Designing a nanobody against a peptidase dimerization domain

A glutamate stands on a helix among alanines and branched hydrophobic residues, offering hydrogen bonds on an otherwise oily stretch. It belongs to our target, a peptidase dimerization domain-containing protein from Gammaproteobacteria.

The target sequence is: LAIGVVTAINGASRGIIELTGKAGHAGTTPMDLRRDALAAAAEIILAVERRARAEPELVATVGHIETPGGAGNTVPGKVQMTLDLRSP

The starting nanobody is: QVQLVESGGGLVQAGDSLTLSCAASGRTSGIIITGWFRQHPGKEREFVASIVWILGSTYYADSVKGRFTISRDDVKNMVYLQMNSLKPEDTAVYYCAALAIERSGGIWELYLYWGQGTQVTVSS

In silico complex, binder last:
């Protein structure tokens, strides 16, 4: 899986993270050949969560996530999610 | 701020191996994920490999899977790309990148940092 280009704002408290993988049929794509953008997004979300929990003055929220063109039987090839960063 | 400096590029023959290094310095505690991208002449940068800092999970482009290995040294703040079985189509400028959460001027911000790149040339 790839980190896509963060296109919205470098140096911003609100950003968009876009991940690019490779779409595939859920029933025919072997697990070891997958480039699942949503699985990668989940790992980034957890990394953000841990980073924020280690910083008393940071709250971080992934408030929106979508898989453009996605379907229940499709390995996601693209994810867009938002990241909001603030101090309490 | 994070500074990234790549090294280890050069001219090699097809079938050779080469190790690229990326030294991260500055406020590296905010790094979430690091990786390598490459840019062929006249083309856009393309993803090569990445490693998620907390989980240690690695990801590879199809074109390099099985031949390239990304790793890190947390003590030295180094990220490595071991490149085996090099092919002429691997010729590119290789860039280290890092996505980080940083506090600047009292405000938390998201940054994508890039190194200046290191040239890898594979002759047939």
């Amino acid at each position: 899986l790839a980190i896509g280009v963060v296109t919205a704002i470098n140096g911003a408290s609100r950003g968009i993270i876009e991940l690019t993988g490779k779409a595939g049929h859920a029933g025919t794509t072997p697990m070891d050949l997958r480039r699942d953008a949503l699985a990668a997004a989940a790992e980034i979300i957890l990394a953000v969560e841990r980073r924020a929990r280690a910083e008393p003055e940071l709250v971080a929220t992934v408030g929106h996530i979508e898989t453009p063109g996605g379907a229940g039987n499709t390995v996601p090839g693209k994810v867009q999610m938002t990241l909001d960063l603030r101090s309490p | 701020q994070v500074q990234l400096v790549e090294s280890g590029g050069g001219l090699v023959q097809a079938g050779d191996s080469l190790t690229l290094s990326c030294a991260a310095s500055g406020r590296t505690s905010g790094i979430i994920i690091t990786g390598w991208f490459r840019q062929h002449p006249g083309k856009e940068r393309e993803f090569v490999a990445s490693i998620v800092w907390i989980l240690g999970s690695t990801y590879y482009a199809d074109s390099v899977k099985g031949r390239f290995t990304i790793s890190r040294d947390d003590v030295k703040n180094m990220v490595y790309l071991q490149m085996n079985s090099l092919k002429p189509e691997d010729t590119a400028v290789y860039y280290c990148a890092a996505l980080a959460i940083e506090r600047s001027g009292g405000i938390w911000e998201l940054y994508l940092y890039w190194g200046q790149g290191t040239q890898v040339t594979v002759s047939s």

Every structure and binding outcome here is predicted, not measured. Numbering runs sequentially along each chain and follows no antibody scheme.

That glutamate is target E43. The binder's first two loops, CDR1 and CDR2, meet its helix, while CDR3 reaches nearby strands and loops. Each trial swaps binder residues in the parent sequence, the best design so far.

Problem. Binder I54, in CDR2, rests against target A47 and R50. What does I54L do?

Solution. Predicted binding holds level, and the parent sequence stays. Leucine keeps both partners and adds target L46, but CDR1 loses contacts with target R51 and I3, perhaps cancelling the benefit.

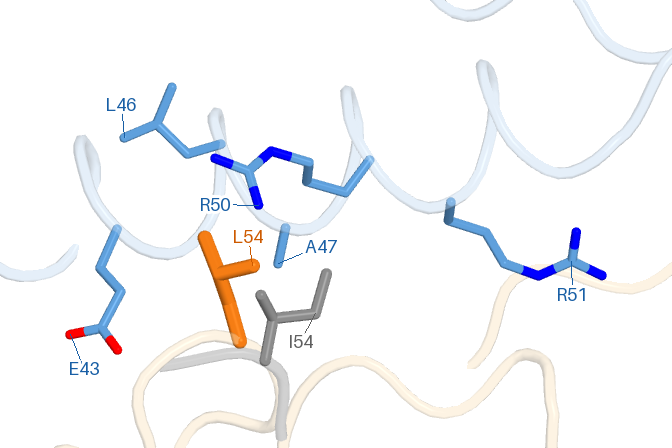
I54L is shown with the old side chain in gray, the new in orange, and target E43, L46, A47, R50 and R51 in blue. These views use one predicted model apiece and draw its polar contacts as dashes; the text goes by what most predictions agree on, which may be fewer bonds.

Problem. Binder I32 touches target A47, V48 and R51, and I33 touches target I3. Binder Y59 lies on target A40 and hydrogen-bonds to E43, while I107 grazes target S13. What follows from I32V+I33E+Y59F+I107Y?

Solution. A large predicted loss follows, with no reliable placement of the binder. A charge at hydrophobic position 33 or the missing tyrosine hydroxyl could contribute, but neither is tested alone.

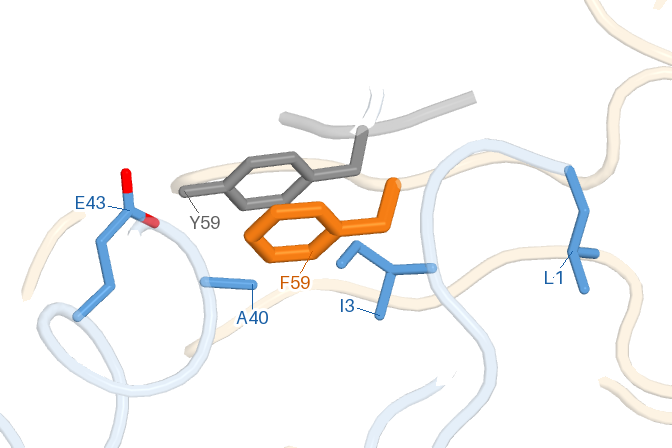
Y59F is shown with target L1, I3, A40 and E43.

Problem. Binder R103, in CDR3, forms a salt bridge with target E57 and a hydrogen bond with target S87. How does R103Q fare?

Solution. The prediction hardly moves, and the swap is not kept. Glutamine only brushes those partners, suggesting that these bonds add little, as often happens where water competes.

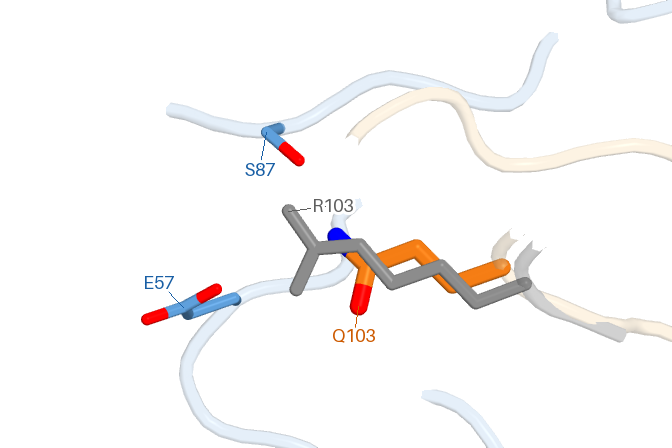
R103Q is shown with target E57 and S87.

Problem. In CDR3, I101 contacts target V48 and L85, I107 grazes target S13, Y111 lies on target N10 and G11, and the L112 backbone bonds to target N10. What about I101Y+I107D+Y111V+L112F?

Solution. The predicted loss is large, and no dependable complex emerges. Tyrosine may crowd the space at 101, though any of the swaps could be responsible.

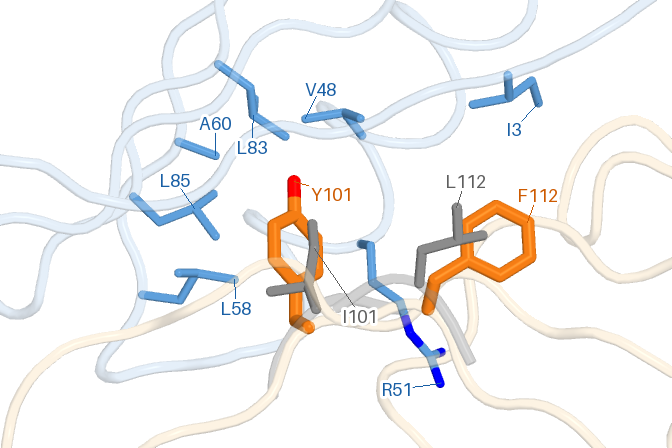
I101Y and L112F are shown with target residues including I3, V48 and L85.

Problem. Binder I32 sits on target A47, V48 and R51, and V52 skims target E43 and A47. Binder E109 touches target G11 and A12, and L112 makes its backbone bond to target N10. Where does I32L+V52F+E109D+L112Q lead?

Solution. It brings a predicted gain and becomes the parent sequence. F52 spreads over target A40, E43 and I44, while L32 keeps target A47, and D109 and Q112 make only glancing contact. The ring plausibly fills space that valine leaves empty, although this trial alone cannot assign credit.

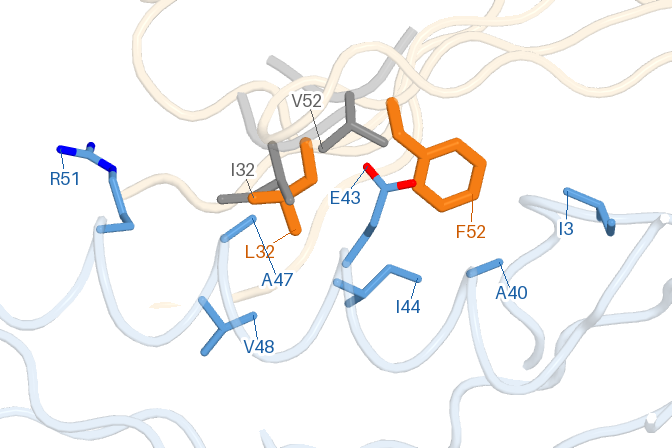
I32L and V52F are shown with target residues including A40, E43, I44 and A47.

Problem. Binder I33, in CDR1, now leans on target I44. What happens when I33V trims one carbon?

Solution. The result is a predicted gain, and V33 is carried forward. Valine touches target I3 and I44, and neighboring L32 picks up target V48. The shorter branch may let the loop settle more snugly.

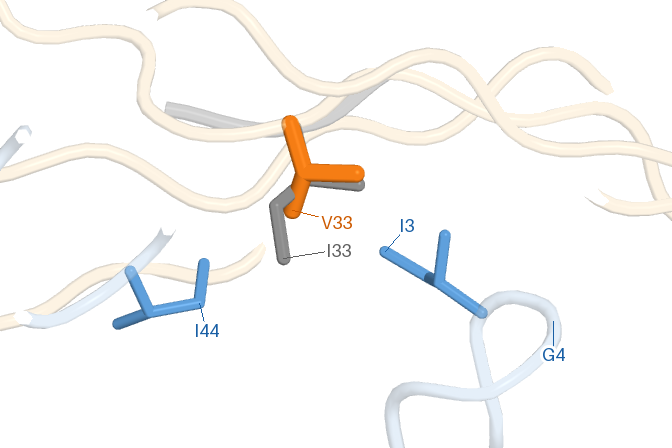
I33V is shown with target I3, G4 and I44.

Problem. Binder L32 contacts target I44, A47 and V48, and I54 spans target E43, L46, A47 and R50. Binder L55 touches target E43 and bonds to it through the backbone, while D109 grazes target L85. What does L32I+I54S+L55G+D109E do?

Solution. It produces a large predicted loss. The binder shifts, leaving S54 with only target R50, which G55 scarcely reaches. I32 meets target A47 and R51, and E109 meets target A12. Stripping two hydrophobic side chains from CDR2 is a plausible cause.

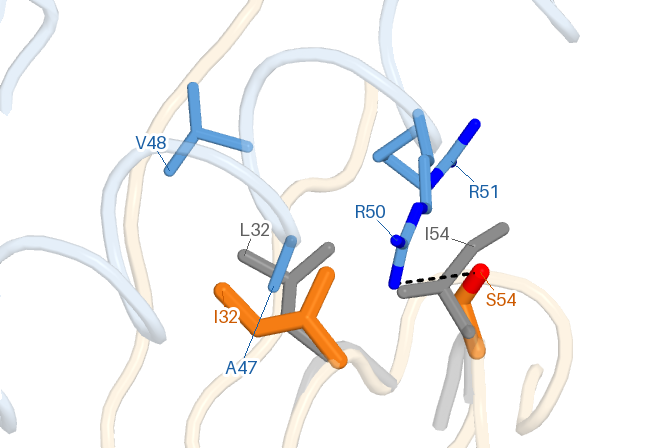
I54S and L32I are shown with target A47, V48, R50 and R51, the old binder laid onto the new pose.

Problem. Binder W53 has no lasting partner, I54 covers the target helix, Y59 touches target R35 and A40, and I101 touches target V48 and L85. How does W53Y+I54H+Y59K+I101E fare?

Solution. It suffers a large predicted loss, and the binder's position becomes uncertain. Polar or charged groups probably suit these largely nonpolar contacts poorly, but their effects cannot be separated.

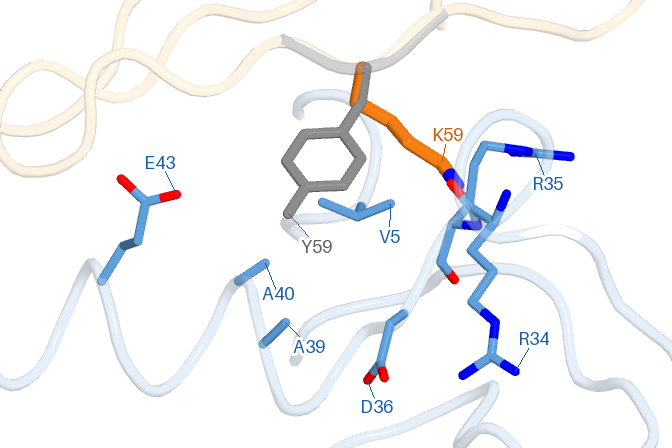
Y59K is shown near target R35, A40 and E43, the variant laid onto the earlier design's pose.

Problem. Binder I54 lies against target E43, L46, A47 and R50. What does I54L do in the present parent sequence?

Solution. This time it gives a predicted gain and is kept. Leucine has the same partners, but binder W53 now meets target A47 and R51, and the binder's I31 backbone bonds to R51. The swap is neutral in the starting design, so its value appears to depend on the swaps adopted since.

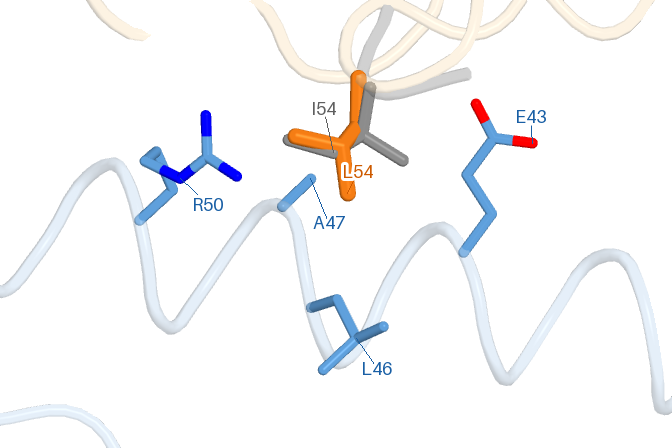
I54L is shown with target E43, L46, A47 and R50.

Problem. Binder L110, in CDR3, nestles against target strand residues I17 and L83. What follows from L110H?

Solution. A predicted loss follows. Histidine touches target V5 instead, the binder shifts, and both L32 and I101 let go of target V48. The polar ring likely matches the oily strands less well.

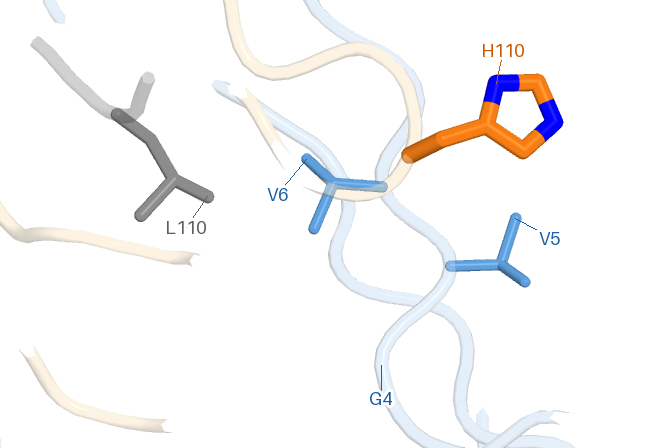
L110H is shown with target G4, V5 and V6, the old binder laid onto the new pose.

Problem. Binder T28 grazes target R51, L32 contacts target A47 and V48, L54 covers the helix, and L110 meets target I17 and L83. What about T28I+L32N+L54M+L110F?

Solution. The predicted loss is large. M54 and F110 keep the old partners, but I28 has no stable contact, N32 only skims the helix, and CDR1's backbone bonds to target R51 vanish. This points tentatively to a loosened CDR1.

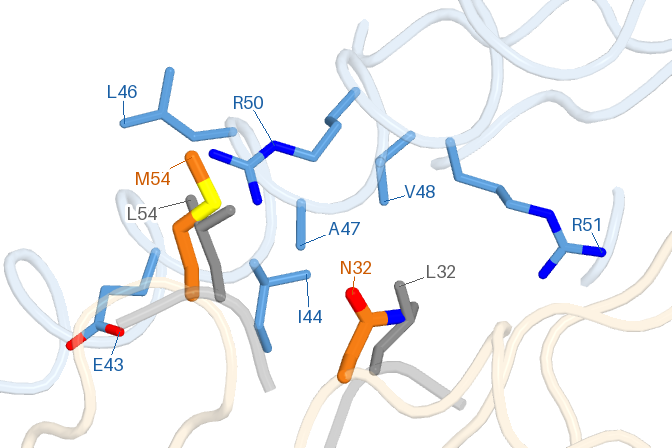
L54M and L32N are shown with target residues including L46, A47, V48 and R50.

Problem. Binder L32 rests on target A47 and V48, the G56 backbone bonds to target E43, Y59 touches target A40, and G106 brushes target S87. Where does L32T+G56R+Y59P+G106D lead?

Solution. It leads to a large predicted loss. The binder moves: T32 keeps only target A47, R56 hardly reaches target E43, P59 meets target L1 and I3, and D106 has no regular partner. Replacing glycines and adding proline may distort the backbone.

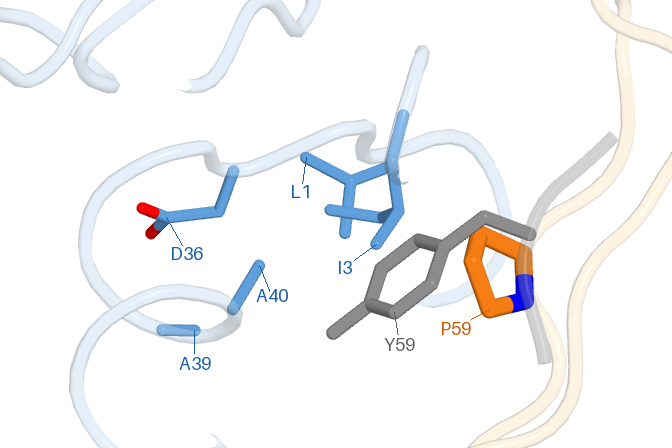
Y59P is shown with target residues including L1, I3 and A40.

Problem. Binder S57 hydrogen-bonds to target E43, L32 and Y59 sit on the same helix, and L110 meets target I17 and L83. What does L32F+S57D+Y59V+L110R do?

Solution. The outcome is a large predicted loss, with no trustworthy arrangement to inspect. Aspartate might repel target E43, and arginine would bring charge to the hydrophobic strands.

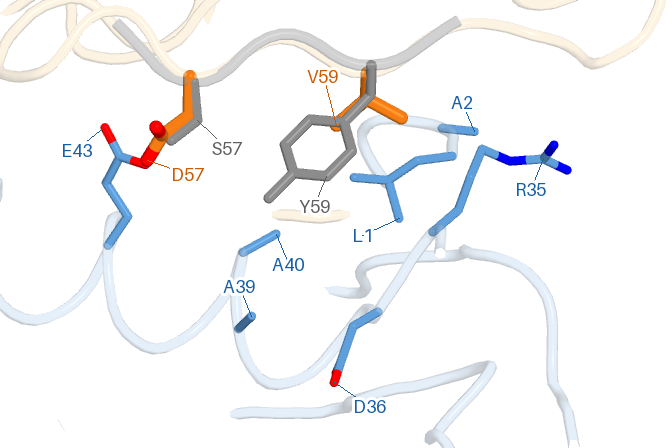
Y59V and S57D are shown near target A40 and E43, the variant laid onto the earlier design's pose.

Problem. Binder G30 grazes target R51, W53 lies on target A47, R50 and R51, Y59 touches target A40, and I107 has no consistent partner. How does G30Q+W53E+Y59W+I107N fare?

Solution. It takes a large predicted loss. Q30 reaches target R51 and W59 adds target V5 and R35, while N107 stays free. However, E53 merely brushes target A47, and CDR1's backbone bonds to R51 disappear, which may outweigh the additions.

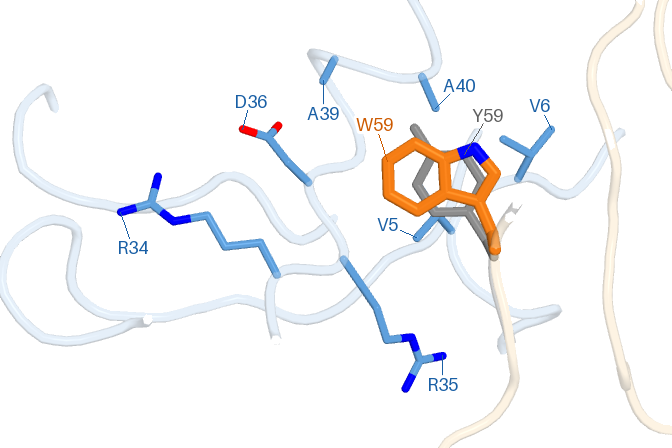
Y59W is shown with target residues including V5, R35 and A40.

Problem. Binder L32 sits against target A47 and V48. What happens with L32R alone?

Solution. This one swap causes a large predicted loss, and the binder finds no convincing placement. A long, positive side chain probably fits badly on a nonpolar patch beside target R50 and R51.

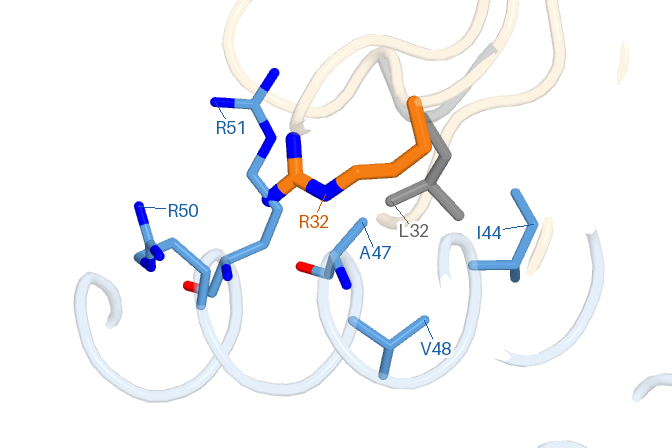
L32R is shown with target I44, A47, V48, R50 and R51, the variant laid onto the earlier design's pose.

Problem. Binder F52 covers target A40, E43 and I44. What follows from F52S?

Solution. The predicted loss is large. Serine hydrogen-bonds to target E43 but leaves A40 and I44, and binder G56 loses its own bond to E43. A new hydrogen bond apparently cannot replace the ring's broad contact, which supports a role for F52 in the earlier gain.

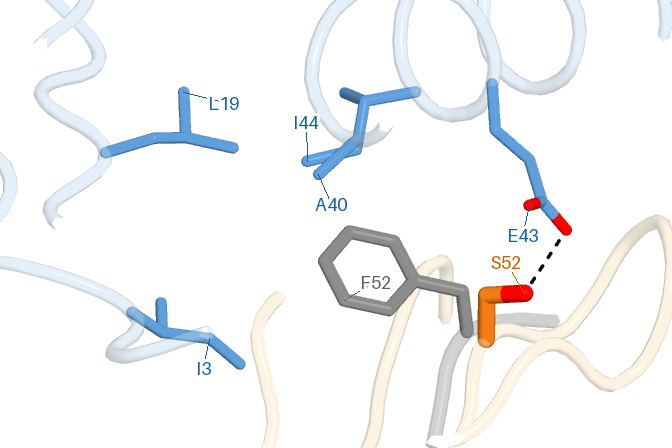
F52S is shown with target residues including A40, E43 and I44.

Problem. Binder V33 touches target I44. What does V33A do?

Solution. Predicted binding is essentially unchanged, and valine stays. Alanine just grazes target I3 and I44. Since valine also improves on isoleucine, compactness may matter more here than extensive contact.

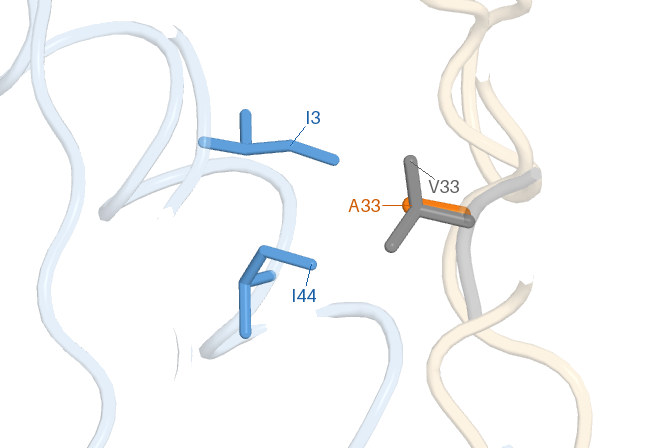
V33A is shown with target I3 and I44.

The best design overall carries I32L+I33V+V52F+I54L+E109D+L112Q, a large predicted gain over the start, with a confidently modelled interface.

Its sequence is: QVQLVESGGGLVQAGDSLTLSCAASGRTSGILVTGWFRQHPGKEREFVASIFWLLGSTYYADSVKGRFTISRDDVKNMVYLQMNSLKPEDTAVYYCAALAIERSGGIWDLYQYWGQGTQVTVSS

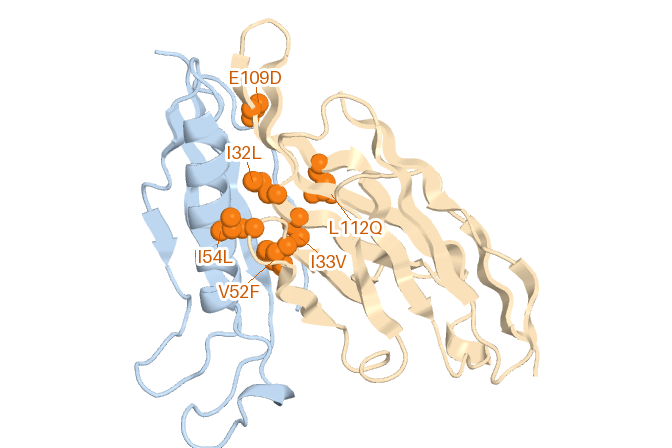
The final complex is shown with the target in pale blue, the binder in pale orange, and side chains that differ from the start as orange spheres.

What, then, does this target want? The predictions favor hydrophobic cover along its helix: phenylalanine at binder 52 over target A40 and I44, leucine at 32 on target A47 and V48, leucine at 54 beside target L46 and R50, and a small nonpolar residue at 33. On the strands, they favor leucine at binder 110 against target I17 and L83.

In the model, binder W53, Y59, I101 and W108 extend this cover, while CDR2 hydrogen-bonds to target E43 and the CDR1 backbone to target R51, though no single swap tests these features. The salt bridge from binder R103 appears dispensable. The predictions argue against arginine at 32, serine at 52 and histidine at 110, and more tentatively against replacing several nonpolar contacts with polar ones at once.